The target was a bacterial protein containing a dinitrogenase iron-molybdenum cofactor biosynthesis domain. Its binding site consisted of a strand with neighbouring loops and helices, and the binder was a nanobody. All structures and changes in binding described here came from computation, and none was measured.

Target sequence: MIIAITAKEASLQSEVDPRFGRAAYFLIANSQTGEVYAHDNTEGIEADNGAGTGASQLMAEYKVDVLYTGHVGPKAAEVLDKAKITYHEHTEGTIEEVLARLPQEESSAPAEEPPEESVSAPENGTIRLAIPADSDAGLQAQRSGHFGKCAYYTLIDIKDQQVQQVVPLQNGGHVQGGCSVPVVLLNANHVNKLIVAGIGGRPLQGFRETGIEVYAGVGETVQETVDLFLNDQLSPISNDQVCGGGPQ

Starting nanobody: EVQLVESGGGLVQAGGSLRLFCAASGFTVSDVWMSWLRQAPGKRREWVALIKPDGSTNYADSVKDRFTISRDNAKNTVSLQMNSLKPEDTAIYFCARSFMLLGDSPNFAVAYWGQGTQVTVSS

Co-folded model of the target and the binder:
């Protein structure tokens, strides 16, 4: 895999350059060999116009698979899309921090098969997410702020970093304050991971005891939250995100 | 899952020798750049040695001609032979997958590393 990162200096300890077309350097990394080449972007910095599209063409010339940068303008994005280059905006930190958080790749790349039905337990190698939602609109639903009082859980089956199926699951048909009901419901539906805005200590313990990992989510829609999860931008819930005492 | 497990650390007298081992799982050590790094108490982690997929090696000036990195592809392991040890070699030693910026001066970043193994050199 060929990875490009915009950098302020020709150094792996440099900060990411938030500019794409006018970045100081492009660091072109081969993830298989570990070799990194520094491309000096003086020509792009000095360009009167078209710096973004020129940089996009340069990524295609280096056969970049994935780009990490700050902001990509619409014309630059069009060129990257035509070249089938994946790009991540709002990349922060140092080059070495970005490289350290790249997704781990297992040597097995199983062939993708479309799921026929997925109301039941997911197949091996598939992860089922649950995201509290205000409607049954699947990925387009607004994320609910309360994991236990939401109208729905949107269930999302993920295999090989790709969404396989989306199923809305109705939550009990009425508003409940009991934390143990969501644990029973989600466990019975074979949920592996739950993404919430916040959670109390007792429900968190209940999910962990059943093998459900709990993540803190920041997206406004289910789609946005799924995209953040797939890009490894969500963390397991921290002590700061646990609601104070008592059942909810 | 990628795992790196270092071993072979211990206490040794100045002028002595020690061999460190790194067992890798979840990837093939001959497909990537593998490094040894070290961190002395109160100091930043520093690079020590690397081995490339083609088998070529590089060393930090401070350990050149005393340390030898090698790998055993059949066992999927990397080793560091350390000879003529000095008290300033006292550190936690880490095995790592690394990136190297090409050019005249070495510049490294690590993607993954193990928990480390302690090496203590007494005078």
């Amino acid at each position: 895999m060929i990875i490009a990162i915009t950098a302020k200096e020709a150094s792996l300890q440099s900060e990411v350059d938030p500019r794409f077309g006018r970045a100081a350097y492009f660091l072109i990394a081969n993830s298989q060999t570990g070799e990194v080449y520094a491309h000096d972007n003086t020509e792009g910095i000095e360009a009167d116009n078209g710096a973004g599209t020129g940089a996009s063409q340069l990524m295609a010339e280096y056969k970049v698979d994935v780009l990490y940068t700050g902001h990509v303008g619409p014309k630059a994005a069009e060129v990257l899309d035509k070249a089938k280059i994946t790009y991540h905006e709002h990349t922060e930190g140092t080059i070495e921090e970005v490289l350290a958080r790249l997704p781990q790749e297992e040597s097995s790349a199983p062939a993708e098969e479309p799921p026929e039905e997925s109301v039941s337990a997911p197949e091996n190698g598939t992860i089922r997410l649950a995201i509290p939602a205000d409607s049954d609109a699947g990925l387009q639903a607004q994320r609910s702020g309360h994991f236990g009082k939401c109208a729905y859980y949107t269930l999302i089956d993920i295999k090989d970093q790709q969404v396989q199926q989306v199923v809305p699951l109705q939550n009990g048909g009425h508003v409940q304050g009991g934390c143990s009901v969501p644990v029973v419901l989600l466990n019975a539906n074979h949920v592996n991971k739950l993404i919430v805005a916040g959670i109390g200590g007792r429900p968190l313990q209940g999910f962990r005891e059943t093998g459900i990992e709990v993540y803190a989510g920041v997206g406004e829609t289910v789609q946005e939250t799924v995209d953040l999860f797939l890009n490894d931008q969500l963390s397991p819930i921290s002590n700061d995100q646990v609601c104070g005492g008592g059942p909810q | 899952e990628v795992q790196l497990v270092e071993s072979g650390g211990g206490l040794v007298q100045a002028g002595g020798s020690l061999r460190l081992f790194c067992a890798a799982s979840g990837f093939t050590v001959s497909d990537v750049w593998m490094s040894w790094l070290r961190q002395a108490p109160g100091k930043r982690r520093e690079w020590v040695a690397l081995i490339k997929p083609d088998g070529s090696t590089n060393y930090a000036d401070s350990v050149k001609d005393r340390f030898t990195i090698s790998r055993d592809n059949a066992k999927n392991t990397v080793s560091l032979q350390m000879n003529s040890l000095k008290p300033e070699d006292t550190a936690i030693y880490f095995c790592a997958r690394s990136f190297m910026l090409l050019g005249d001066s070495p510049n490294f970043a690590v993607a993954y590393w193990g928990q480390g193994t302690q090496v203590t050199v007494s005078s």

Numbering ran sequentially along each chain. At the start, the binder's third recognition loop, CDR3, paired with the target strand, the backbone of Met100 and Leu102 hydrogen-bonding to that of target Gly34 and Val36. Binder Phe99 and Leu101 added nonpolar contacts, and Trp33 in CDR1 lay against target Thr33, Gly34 and Glu35. Each step was compared with the baseline, the best design up to that point.

The first mutation, M100A in CDR3, seemed to help predicted binding. Alanine made the same backbone hydrogen bonds to target Gly34 and Val36 as methionine had. Such bonds need no side chain, so the long, flexible methionine may have been a burden there. This variant became the baseline.

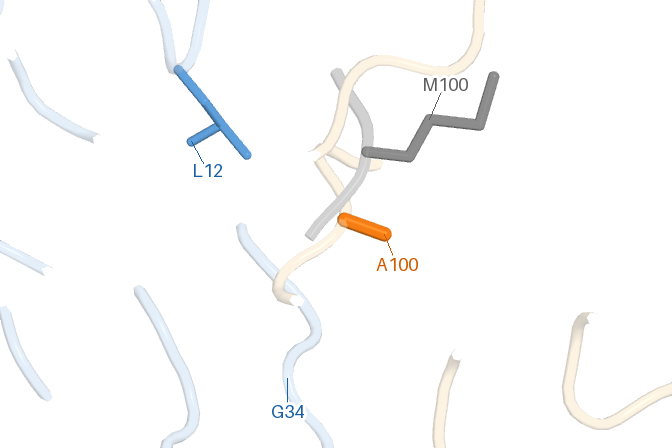
M100A is shown beside target Leu12 and Gly34, with the old side chain gray, the new one orange and target residues blue. Each close-up shows one of several predicted models, with close polar atoms joined by dashes; the text goes by what most predictions agree on, which may be fewer bonds.

The predicted affinity of S98I/Y112Q, both in CDR3, came out far ahead of the baseline. Binder Ile98 grazed target Thr33 and Gly34, where serine had brushed only Gly34. Gln112 stayed against target Gln104 without the tyrosine's hydrogen bond, and binder Trp33 gained a hydrogen bond to target Glu35. These modest changes did not readily explain so large a gain, and neither mutation could be credited alone. Both were carried forward.

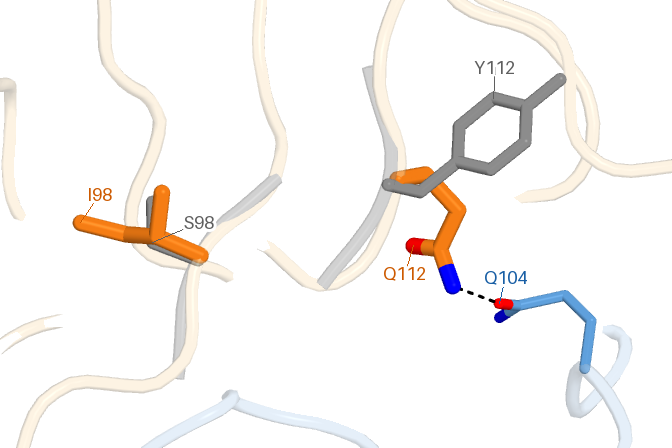
S98I/Y112Q is shown with target Gln104.

The next step examined S30N/P53F/F99I. Predicted binding was greatly diminished, and the variant could not be placed reliably on the target. In the baseline, Ser30 in CDR1 had made no lasting contact and Pro53 in CDR2 had only brushed target Glu35, whereas Phe99 had nestled against target Ala29, Gly34, Val36 and Leu99. Losing that aromatic ring was the likeliest cause, though it was not tested alone. The baseline stood.

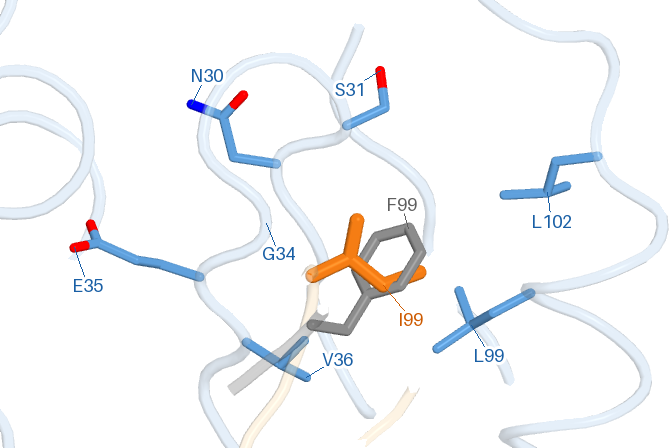
F99I is overlaid on the baseline pose, near target Ser31, Gly34, Val36 and Leu99.

When D31S/I98S/F99R was introduced, modelled binding declined sharply, again with no dependable pose. Binder Asp31 in CDR1 and Ile98 had touched the target only lightly. Arginine at 99 would put a charge into a largely nonpolar patch, a plausible penalty, although undoing S98I may also have contributed. None of these mutations was kept.

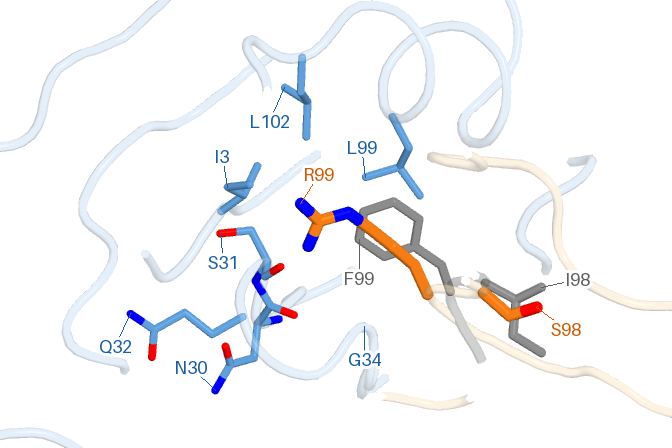
I98S/F99R is overlaid on the baseline pose, near target Ile3, Ser31, Gly34 and Leu99.

L101S, in CDR3, appeared to hurt predicted binding badly. The leucine had rested against target Leu12 and Val36, but serine reached only Leu12. The binder also moved, and its Leu102 lost contact with target Glu35. A small polar side chain probably could not cover this hydrophobic surface, and leucine was retained.

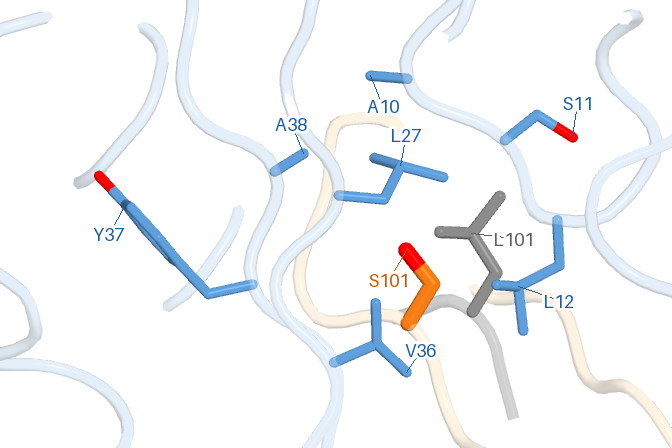
L101S is shown among target Leu12, Leu27, Val36 and Tyr37.

Set against the baseline, A100L came out far behind in computed affinity. The backbone bonds to target Gly34 and Val36 survived, but the pose changed, and target Glu35 lost both its hydrogen bond with binder Trp33 and its contact with binder Leu102. Together with the first step, this suggested that bulk at position 100 disturbed the seating of the loop. Alanine stayed.

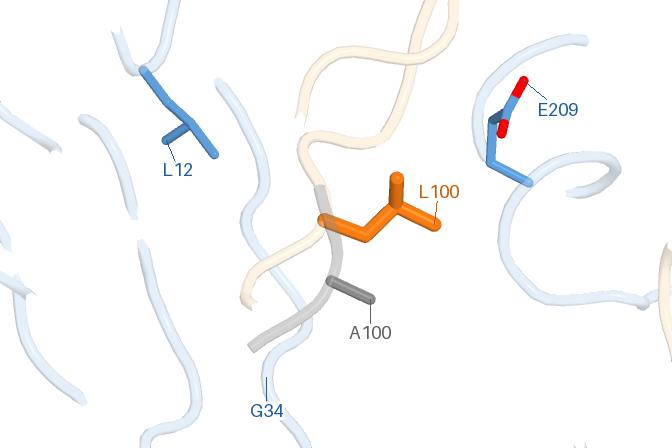
A100L is shown with target Leu12, Gly34 and Glu209.

With I98V, predicted binding was essentially unaffected. Binder Ile98 had skimmed target Thr33 and Gly34, and valine skimmed only Gly34. Both side chains are branched and nonpolar, and the extra carbon of isoleucine apparently added little. The baseline kept Ile98.

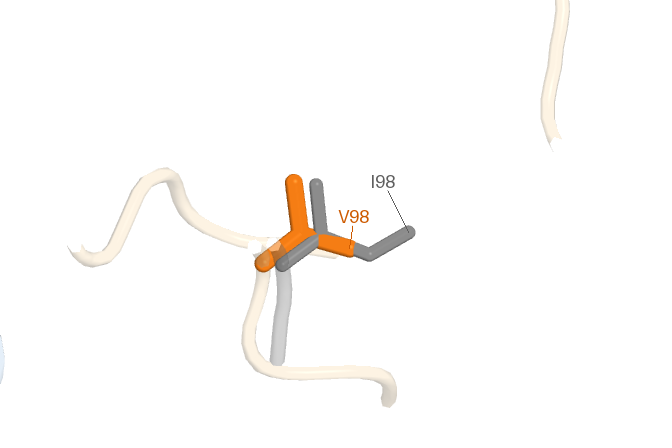
I98V is shown with no target residue close enough to draw.

On introducing D31N/N107Y, computed binding fell steeply. Binder Asn107 in CDR3 had sat against target Leu12, hydrogen-bonding to its backbone and to Gln13, while tyrosine made only glancing contact with them. Position 31 remained peripheral, still brushing target Gln32 and Thr33. The lost bonds of the compact amide at 107 were the more probable cause, and the pair was dropped.

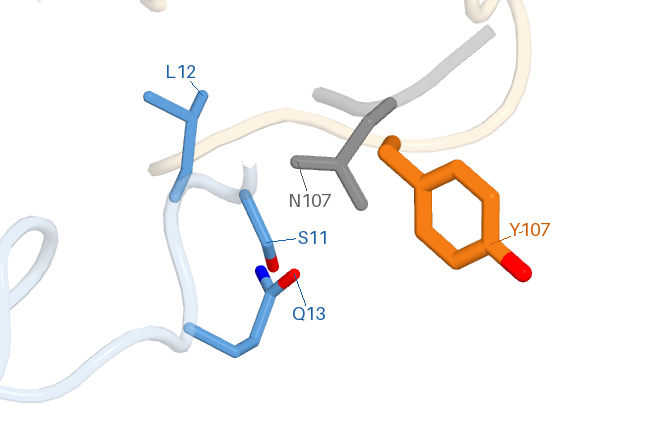
N107Y is shown with target Ser11, Leu12 and Gln13.

G26M/D31I, in CDR1, seemed not to matter for predicted binding. Binder Met26 preserved the backbone hydrogen bond with target Ser107 and added contact with Glu106, while Ile31 touched the target as lightly as aspartate had. The binder shifted, and its Val32 came away from target Thr33. Gain and loss may have cancelled, and the baseline was unchanged.

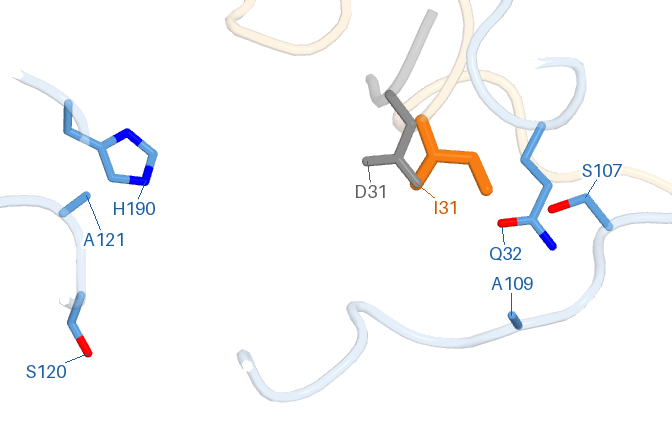
D31I is shown near target Gln32, Ser107, Ala109 and His190.

The modelled affinity of G55A came out about even with the baseline. The pose moved, but neither glycine nor alanine at this CDR2 position made a persistent target contact, which was consistent with the neutral result. The mutation was not adopted.

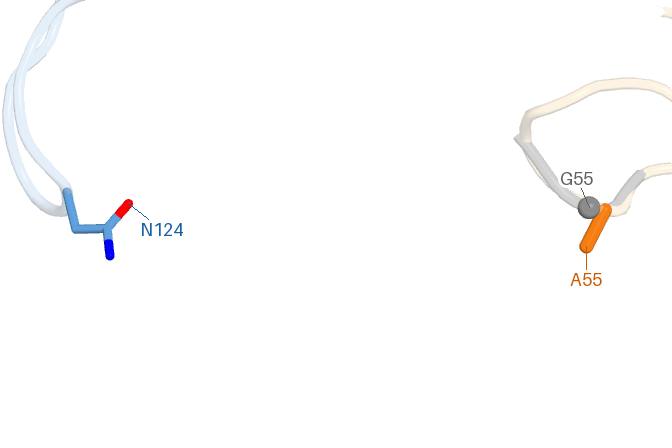
G55A is shown with target Asn124.

The following step examined P53Y/G55A, and predicted binding was diminished. Binder Tyr53 lay against target Glu35 and hydrogen-bonded to it, where proline had hardly reached it, and Ala55 again had no lasting contact. The added contacts did not explain the loss. Since G55A alone was neutral, suspicion fell on P53Y, perhaps because rigid proline had held CDR2 in shape. The baseline stood.

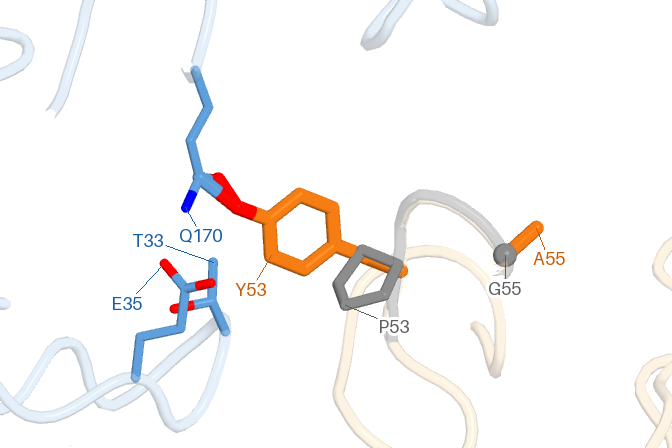
P53Y/G55A is shown with target Thr33, Glu35 and Gln170.

When F27L/V32I/A100Y was introduced, expected binding declined. In CDR1, position 27 still grazed target Ser107 and position 32 still met Thr33. Binder Tyr100 kept the backbone pairing, but the pose moved, and Trp33's hydrogen bond and Leu102's contact with target Glu35 disappeared. The same losses had followed A100L, which implicated bulk at 100, although the penalty was milder in this combination. The variant was set aside.

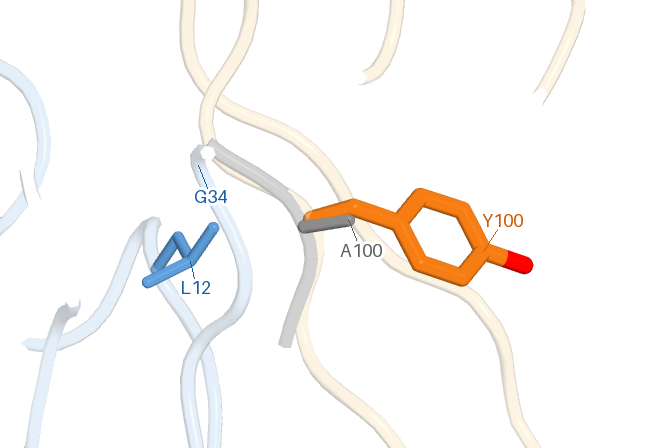
A100Y is shown with target Leu12 and Gly34.

S30G/R97E/A100S seemed to hurt predicted binding severely, leaving no trustworthy pose. Binder Arg97 in CDR3 had hydrogen-bonded to the backbone of target Ser31 and Gln32, and glutamate both reverses the charge and lacks arginine's donor groups. That made R97E the leading suspect, since Ser30 had no regular contact and serine at 100 is small, but the effects were not separated. None was carried forward.

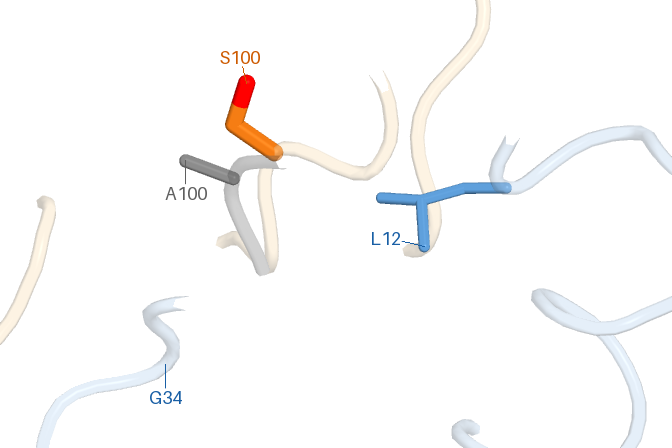
A100S is overlaid on the baseline pose, beside target Leu12 and Gly34.

The computed affinity of V32P/I51M/D54Y came out ahead of the baseline. In CDR2, Tyr54 settled against target Ala121 and His190, where aspartate had merely brushed Asn192. Binder Pro32 kept the contact with target Thr33, and position 51 stayed out of the interface. As the pose shifted, binder Trp33 reached target Thr210, binder Lys52 hydrogen-bonded to Asn187, and binder Leu102 met Val184. Binder Phe99 and Ala109 lost target Ala29 and Glu96, respectively. The broader footprint may have outweighed those losses, though no single mutation could be credited. All three entered the baseline.

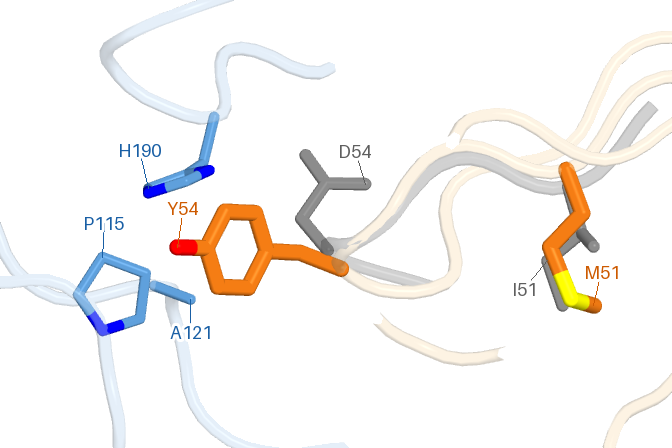
I51M/D54Y is shown with target Pro115, Ala121 and His190.

With K52T/G103I/N107T, predicted binding was diminished. Binder Lys52 had hydrogen-bonded to target Asn187 and the backbone of Thr210, but the shorter threonine only rested on Thr210. In CDR3, Ile103 grazed target Ala38 in place of glycine's light contacts around Val184, while Thr107 kept the bond to target Leu12's backbone and lay against Ser11, Leu12 and Gln13. Binder Gly26 gained a backbone bond to target Ser107, and binder Tyr54 traded His190 for Asn187 and Ala188, but Trp33 parted from target Glu35. The losses at 52 and 33 may have dominated, and the mutations were not kept.

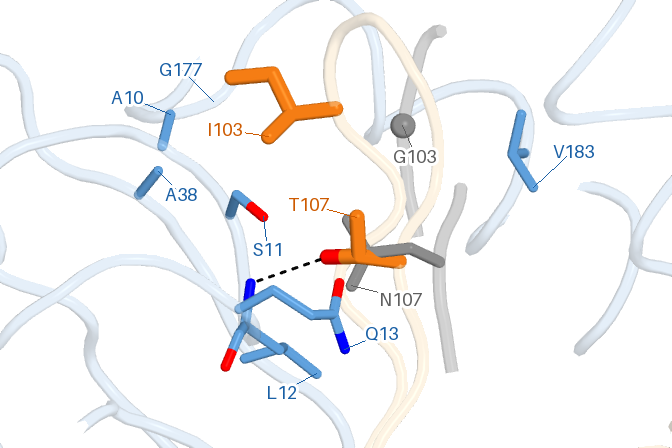
G103I/N107T is shown with target Ser11, Leu12, Gln13, Ala38 and Val183.

The best design overall carried V32P/I51M/D54Y/S98I/M100A/Y112Q. It was predicted to bind far better than the start, with a confidently modelled interface.

Final nanobody: EVQLVESGGGLVQAGGSLRLFCAASGFTVSDPWMSWLRQAPGKRREWVALMKPYGSTNYADSVKDRFTISRDNAKNTVSLQMNSLKPEDTAIYFCARIFALLGDSPNFAVAQWGQGTQVTVSS

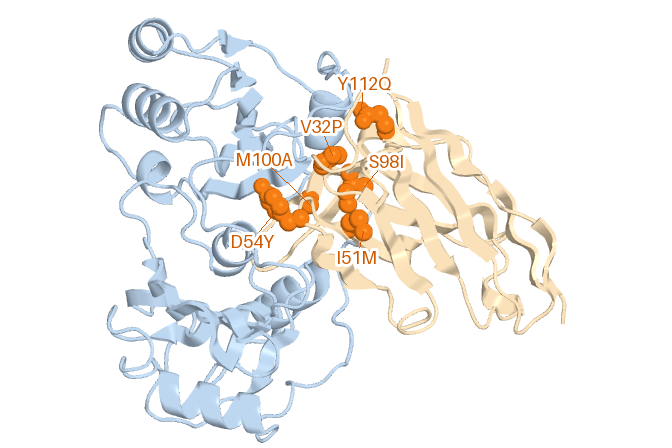
The final complex is shown with the target pale blue, the binder pale orange and side chains that differ from the start as orange spheres.

The predictions favored a binder whose CDR3 paired its backbone with target Gly34 and Val36, with a small alanine at 100 between the hydrophobic Phe99 and Leu101. Around that core, they favored side chains able to donate hydrogen bonds: Arg97 to the backbone of target Ser31, Trp33 to target Glu35, Lys52 to target Asn187 and Thr210, and a compact polar residue at 107 to the backbone of target Leu12. Gln112 and a branched nonpolar residue at 98 belonged to the preferred designs, as did an aromatic Tyr54 alongside Pro32 and Met51.

The clearest things to avoid, each tested alone, were a bulky leucine at 100 and a small polar serine at 101. Combined mutations also argued, less directly, against replacing Phe99, Pro53 or Lys52, reversing the charge at 97, or placing tyrosine at 107.